# Substitutions in a minibinder against a carboxyltransferase subunit

The starting design is a 70-residue helical minibinder that rests its second and third helices against the methylmalonyl-CoA carboxyltransferase 1.3S subunit of Rhodoplanes serenus.

Target sequence: MAPAAPAAKGAGPSGGADDRLAPLAGVVLEVSVSVGDSVDVDDQVVVLEAMKMKTVIGAHKAGKVTGVHVKSGDAVDADQPLVTIS

Starting design: GAAFRRAKAALAERAERDLREWARRSPRSRERIRFMQRLFRRFVENGDSPEDFRLFARNYERLRRRVERQ

Co-folded model of the target and the binder:
Amino acid sequence: MAPAAPAAKGAGPSGGADDRLAPLAGVVLEVSVSVGDSVDVDDQVVVLEAMKMKTVIGAHKAGKVTGVHVKSGDAVDADQPLVTIS
Amino acid sequence: GAAFRRAKAALAERAERDLREWARRSPRSRERIRFMQRLFRRFVENGDSPEDFRLFARNYERLRRRVERQ
Repeated sequence: MAPAAPAAKGAGPSGGADDRLAPLAGVVLEVSVSVGDSVDVDDQVVVLEAMKMKTVIGAHKAGKVTGVHVKSGDAVDADQPLVTIS
Repeated sequence: GAAFRRAKAALAERAERDLREWARRSPRSRERIRFMQRLFRRFVENGDSPEDFRLFARNYERLRRRVERQ
């Protein structure tokens, strides 16, 4: 049985090179983009906190944000998808 | 205490050597190594915190396993 589709929101993680993965485990302080935004390489997409250090996570490629998979307050592990940029 | 400080120093010494070696030999993980190096600086500069120790150790071990797969 397929799960219900998200209500007109971005797709889930692609599972491939379009996913910006968390480079380290931490807590999401801020999501700086929304589905539909255009970004260039290194534009801020998420801010993580680890050991009280704020770590700005930039876009890994230029493109359009097609998915946002985290929100402020979420704990994430390394390699967990944060956003998808196509 | 003294035991915690010794464990922290031992992990810091091992991590410093590994991160330097991995930076030269593991280009596929370059970004993660750079972030881990920044986390390492916080680890050694901050006061003693068991929570920080555990988070650093977790991140260090995940990176080590990733590099070993390459």

The binder's Phe35, Leu39, Phe43, Leu55 and Phe56 cover a largely nonpolar target surface that includes Pro23, Leu24, Ala25, Ala50, Met51 and Met53. Around it, salt bridges reach the target's Arg20, Asp77 and Asp79. All structures and binding outcomes here are computed predictions, untested by experiment.

## Met36Leu

How would binding shift if the binder took on Met36Leu? It is predicted to weaken greatly. Met36 has no stable contact with the target, yet with leucine the binder cannot be placed reliably. The contacts do not explain this, and the start remains the working design.

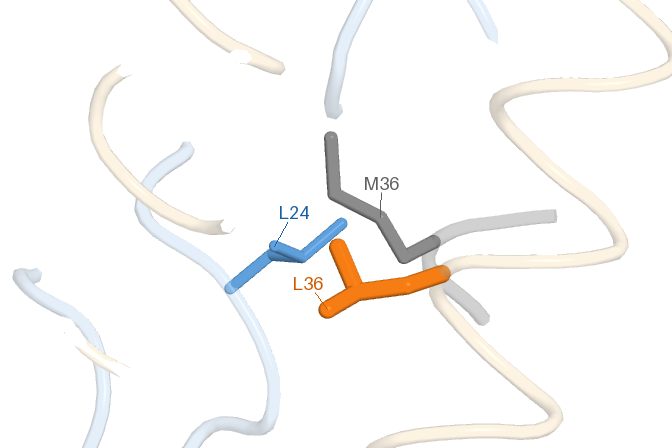
Met36Leu near target Leu24, with the old side chain gray, the new one orange and the target blue. Each close-up shows one of several predicted models, with close polar atoms joined by dashes; the text counts only contacts that most of the models share.

## Leu55Met

Does the Leu55Met version bind better than the working design? Yes, predicted binding improves. Methionine keeps leucine's contacts with the target's Ala25, Ala50 and Met51 and also reaches Gly26. Its longer, unbranched chain probably follows this surface more closely. Met55 is carried forward.

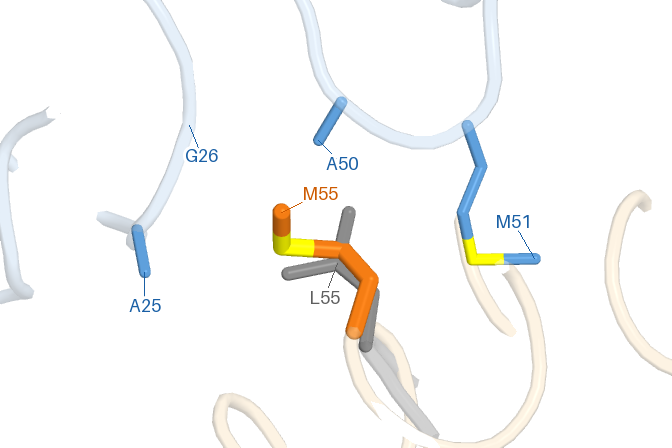
Leu55Met with target Ala25, Gly26, Ala50 and Met51.

## Arg62Ser

Is Arg62Ser a good or bad idea for binding? A good one, as predicted affinity rises. Arginine lies against the target's Ala78 and hydrogen-bonds to its backbone, whereas serine only grazes it. Lost contacts hardly explain a gain, though a small polar residue may be easier to accommodate here. Ser62 joins the working design.

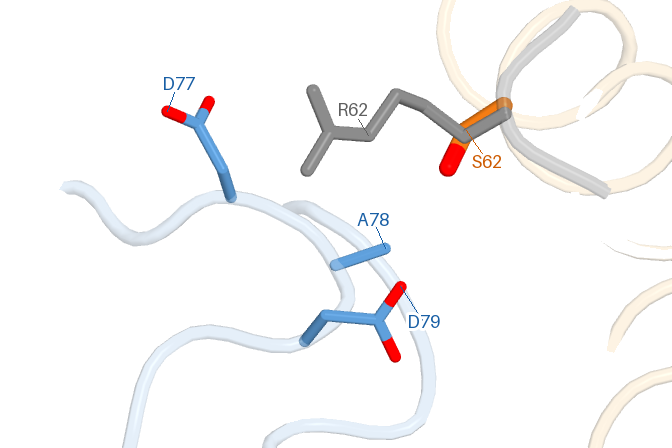
Arg62Ser with target Asp77, Ala78 and Asp79.

## Asn59Leu

Does binding drop with Asn59Leu? Yes, it is predicted to drop sharply. Asn59 touches the target's Leu24 and Ala25 and hydrogen-bonds to the Ala25 backbone. Leucine is similar in size but its side chain cannot make that bond, which may be why no dependable complex emerges.

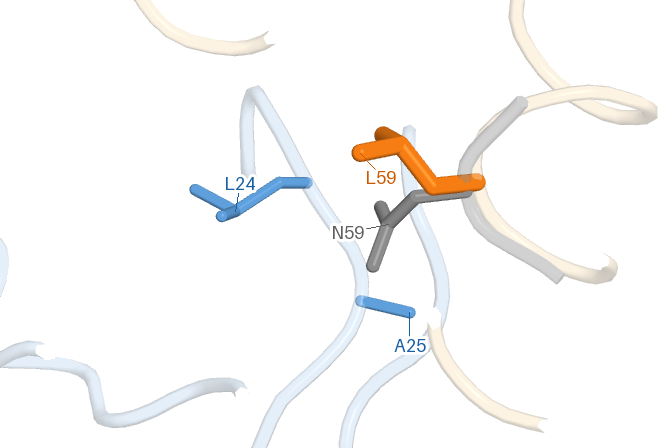
Asn59Leu overlaid on the earlier design's pose, with target Leu24 and Ala25.

## Ser29Leu + Phe35Val + Glu51Ala

Is binding lower or higher after Ser29Leu + Phe35Val + Glu51Ala? Higher, by prediction, and all three enter the working design. Phe35 touches the target's Pro23 and Thr55, while the smaller valine meets Pro23 and Leu24. Binder positions 29 and 51 make no lasting contact before or after.

Elsewhere, the binder's Glu31 gains contact with Pro23, its Arg32 loses a hydrogen bond to the target's Ala22 backbone, and its Met55 and Asn59 lose touch with target Ala25 and Leu24 respectively. The binder may settle a little differently, but no single substitution can be credited.

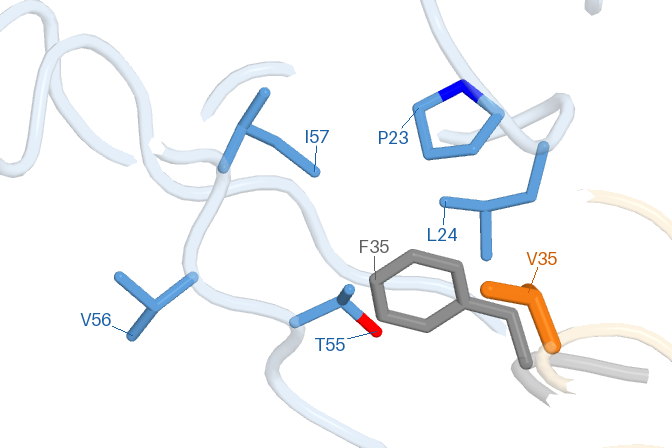
Phe35Val with target Pro23, Leu24, Thr55, Val56 and Ile57.

## Arg66Lys

Would adopting Arg66Lys improve the working design? No, it is predicted to be a sideways move. Lysine keeps the salt bridge to the target's Asp79 and also rests against it, so either positive side chain seems to serve. Binder Met55 and Asn59 regain target Ala25 and Leu24 without evident benefit, and Arg66 stays.

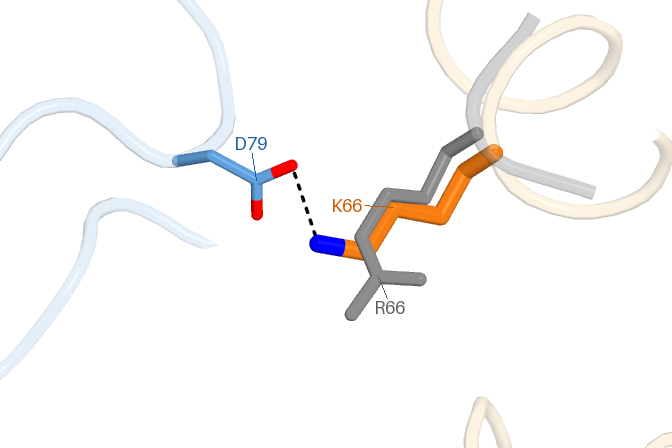
Arg66Lys with target Asp79.

## Arg58Tyr

How would binding respond to Arg58Tyr? It is expected to stay about level. Arginine touches the target's Ala25, hydrogen-bonds to its Val76 backbone and forms a salt bridge with its Asp77. Tyrosine keeps the Ala25 contact and hydrogen-bonds to Asp77, apparently a fair exchange, even though binder Met55 loses target Gly26. Arg58 is retained.

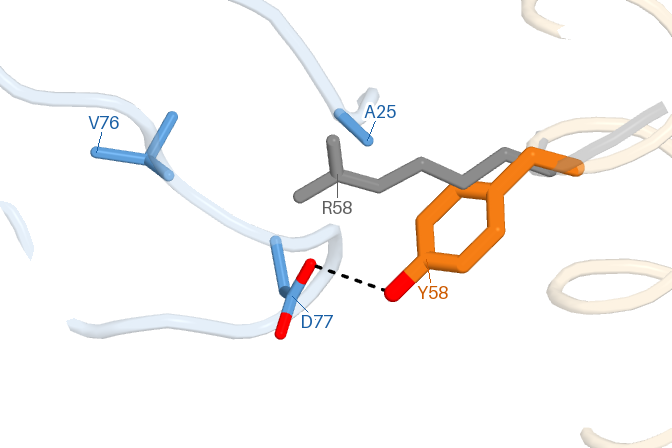
Arg58Tyr with target Ala25, Val76 and Asp77.

## Leu39Gln

Compared with the working design, does Leu39Gln improve binding? No, predicted binding declines steeply. Leu39 sits among the target's Leu24, Ala50, Met51 and Met53. Glutamine keeps all but Ala50, yet burying its polar amide among nonpolar groups is probably costly. Binder Glu31 also loses target Pro23, and binder Arg58 its bond to target Val76.

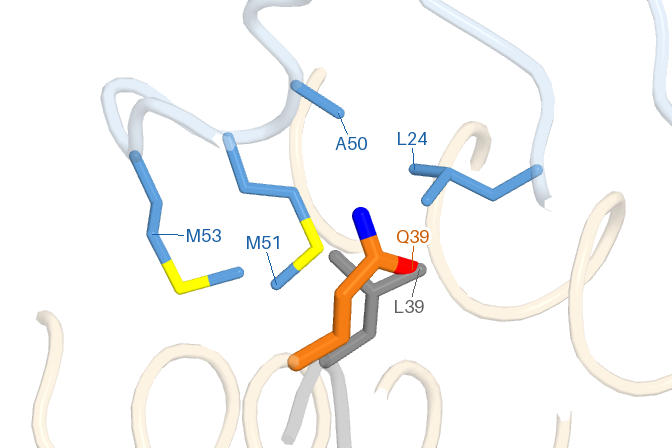
Leu39Gln with target Leu24, Ala50, Met51 and Met53.

## Phe43Val

Does binding fall in the Phe43Val design? Yes, the predicted fall is large. The Phe43 ring lies against the target's Met51, and with valine the bound arrangement becomes uncertain. Aromatic rings pair well with methionine, and valine may be too short to take over.

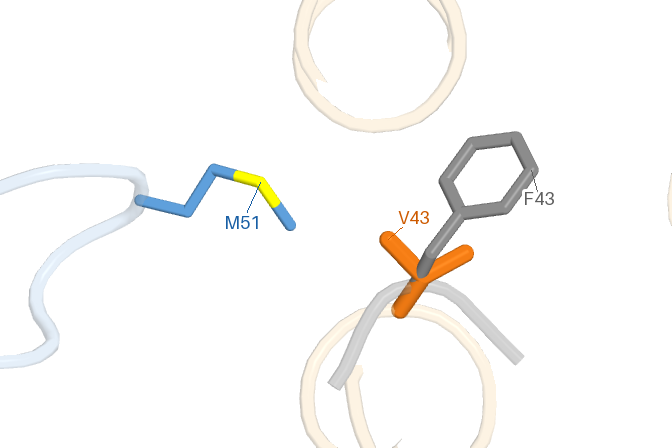
Phe43Val with target Met51.

## Glu31Asp + Arg32Leu + Phe43Gly

Does Glu31Asp + Arg32Leu + Phe43Gly leave binding lower or higher? Far lower in the prediction, with no trustworthy placement. In the working design, Glu31 and Arg32 form salt bridges with the target's Arg20 and Asp79 respectively, and Phe43 covers its Met51. Aspartate shortens the reach, leucine removes a charge and glycine removes the ring. The ring's loss might suffice, given Phe43Val, but the effects cannot be separated.

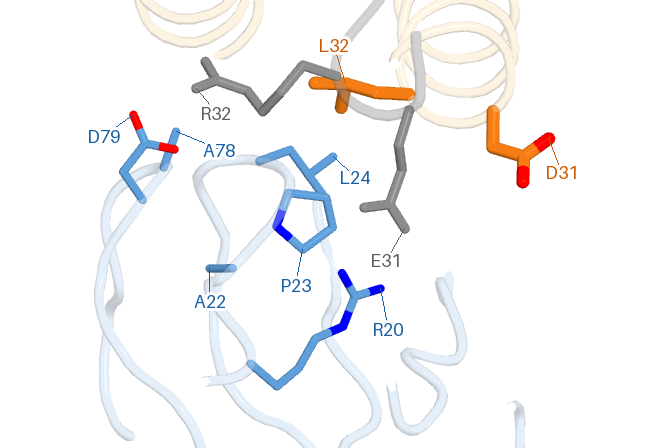
Arg32Leu and Glu31Asp with target residues including Arg20, Pro23 and Asp79.

## Glu13Arg

Would switching to Glu13Arg give a better binder? No, modelled binding is much the same. Position 13 is on the binder's first helix, and neither side chain engages the target, which probably explains why reversing the charge matters little. Binder Met55 loses target Gly26, and the substitution is not kept.

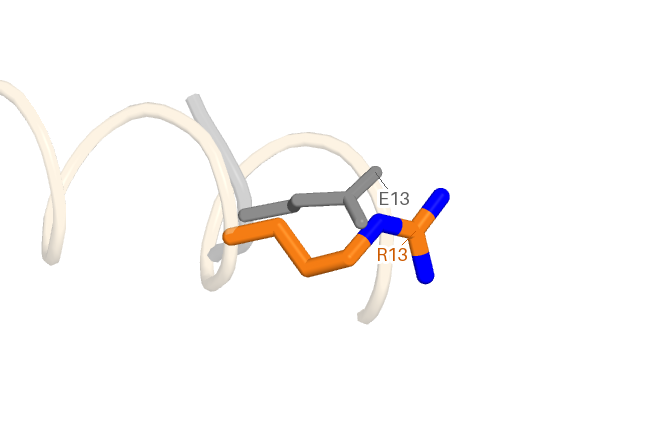
Glu13Arg, with no target residue near enough to draw.

## Arg32Asp + Phe56Pro + Asn59Met

What would Arg32Asp + Phe56Pro + Asn59Met do to binding? It is predicted to weaken it severely, leaving no well-defined complex. Aspartate puts a negative charge where Arg32 pairs with the target's Asp79. Proline removes a ring from target Met51 and may distort the third helix, while methionine lacks the amide that bonds to target Ala25. Any of these could contribute.

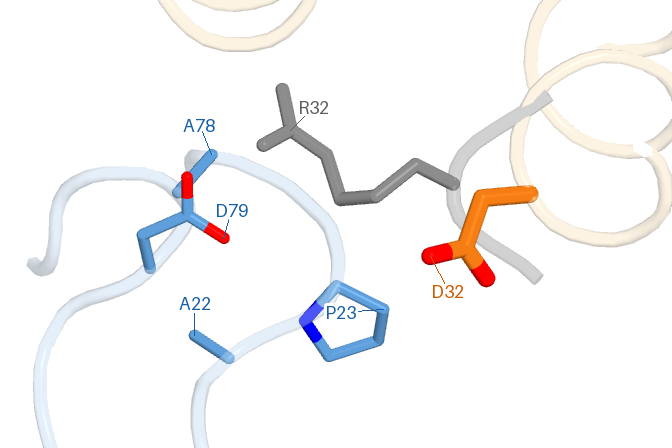
Arg32Asp overlaid on the earlier design's pose, with target Ala22, Pro23, Ala78 and Asp79.

## Phe56Asn

Does the Phe56Asn version improve on the working design? No, computed binding is far poorer, and the binder's position is unresolved. Like Phe43, binder Phe56 leans on the target's Met51. A small polar amide presumably cannot replace that broad nonpolar face.

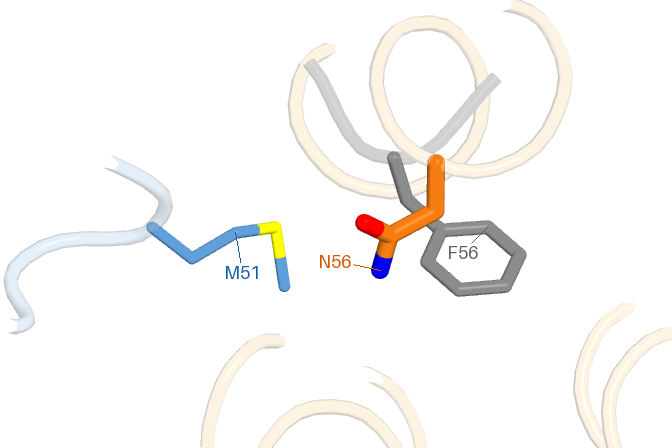
Phe56Asn with target Met51.

## Arg32Pro + Arg38Ala + Arg66Lys

Is Arg32Pro + Arg38Ala + Arg66Lys a good or bad idea? A bad one, as predicted binding drops. Arg32 rests on the target's Pro23, hydrogen-bonds to its backbone and pairs with target Asp79, whereas proline merely brushes Pro23 and may strain the helix. Ala38 preserves contact with target Met53 and Lys66 the bridge to Asp79, but binder Arg58 loses its bond to target Val76. Since Arg66Lys alone is neutral, suspicion falls on the other two substitutions, neither of which is isolated.

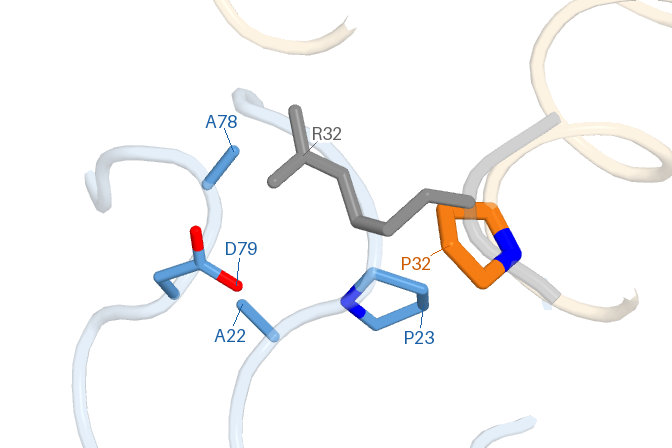
Arg32Pro with target Ala22, Pro23, Ala78 and Asp79.

## Ser62Ile

Does binding drop with Ser62Ile? Yes, by a wide predicted margin. Isoleucine presses against the target's Ala78, which serine only skims, and binder Asn59 gains target Leu24. However, binder Arg58 loses both its contact with target Ala25 and its bond to Val76. The branched side chain may disturb the neighbouring fit, so added contact need not help.

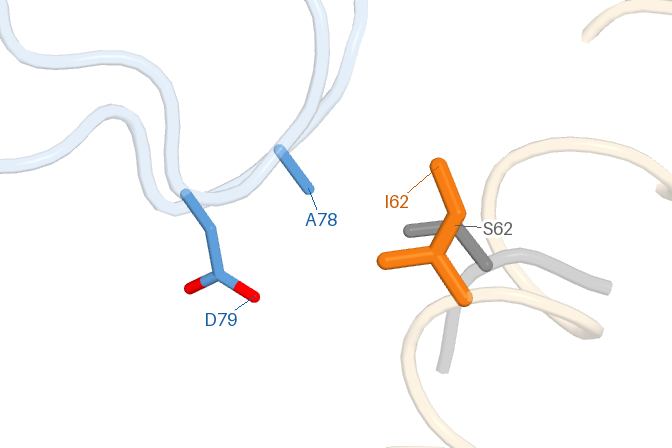
Ser62Ile with target Ala78 and Asp79.

## Glu68Ala

Is binding lower or higher after Glu68Ala? Neither, as the prediction is essentially unchanged. This position near the end of the binder's third helix has no persistent target contact with either side chain. The working design keeps Glu68.

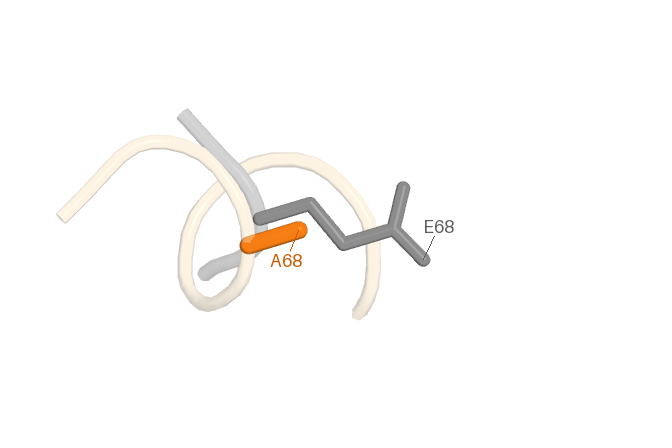
Glu68Ala, with no target residue close enough to show.

## Asn59Arg

Would taking on Asn59Arg improve the working design? No, it is a major predicted setback, with no reliable docking. Arginine can donate hydrogen bonds, but it is probably too long to reproduce asparagine's close approach to the target's Ala25 backbone. Together with Asn59Leu, this suggests that both size and polarity matter.

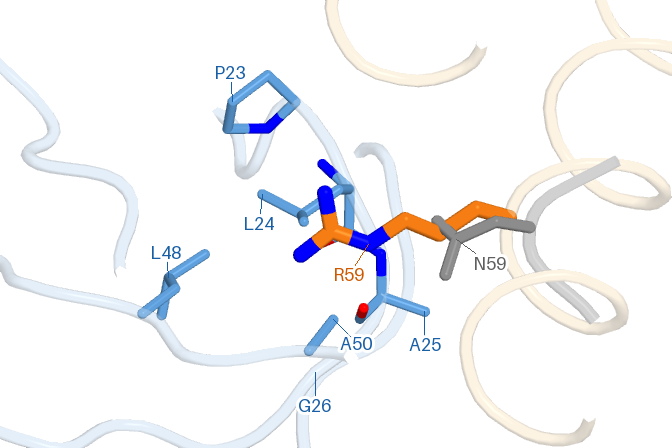
Asn59Arg overlaid on the earlier design's pose, with target residues including Leu24, Ala25 and Gly26.

## Met55Phe

How would binding shift with Met55Phe? It is expected to weaken greatly. Methionine spans the target's Gly26, Ala50 and Met51, while phenylalanine meets only Ala50. Binder Phe56 also loses Met51, and binder Arg58 its bond to target Val76. The rigid ring seems too bulky for a site that accepts leucine and favors methionine.

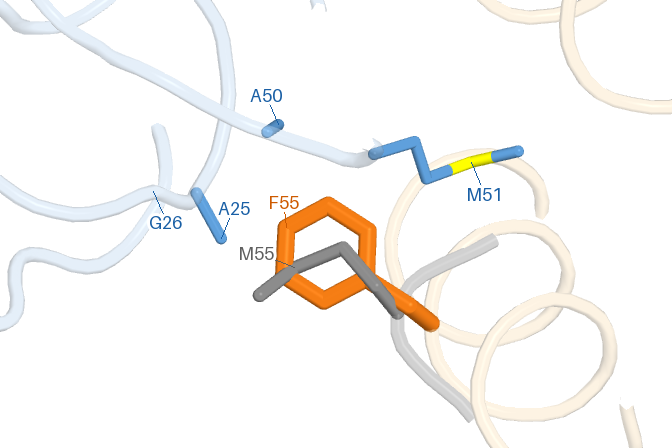
Met55Phe with target Ala25, Gly26, Ala50 and Met51.

## The resulting design and what the target wants

The best design carries Ser29Leu + Phe35Val + Glu51Ala + Leu55Met + Arg62Ser. It is predicted to bind far better than the start, with a confidently modelled interface.

Final design: GAAFRRAKAALAERAERDLREWARRSPRLRERIRVMQRLFRRFVENGDSPADFRMFARNYESLRRRVERQ

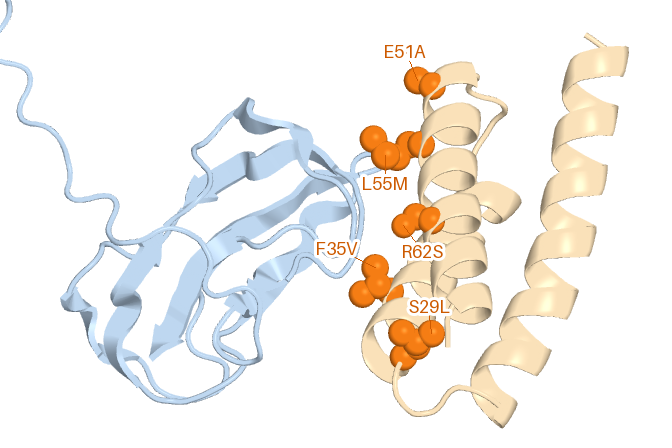
The whole final complex, with the target pale blue, the binder pale orange and side chains that differ from the start as orange spheres.

The predictions favor a nonpolar centre around the target's Met51: aromatic rings at binder positions 43 and 56, leucine at 39 and flexible methionine at 55. Valine at 35 sits well on target Pro23 and Leu24, though its own contribution is unknown. Beside this centre, they favor binder Asn59 bonding to the target's Ala25 backbone, and a small serine at 62.

At the rim, the favored design matches charges, with binder Glu31 facing target Arg20, binder Arg32 and Arg66 facing target Asp79, and binder Arg58 facing target Asp77. Lysine at 66 or tyrosine at 58 does about as well, and the substitutions at noncontacting positions 13 and 68 make little difference. The predictions argue against polar residues at 39 or 56, shrinking 43, a ring at 55, bulk at 62 and replacing Asn59. They also disfavor every design that replaces Arg32 or adds a proline to an interface helix, although those changes appear only in combinations.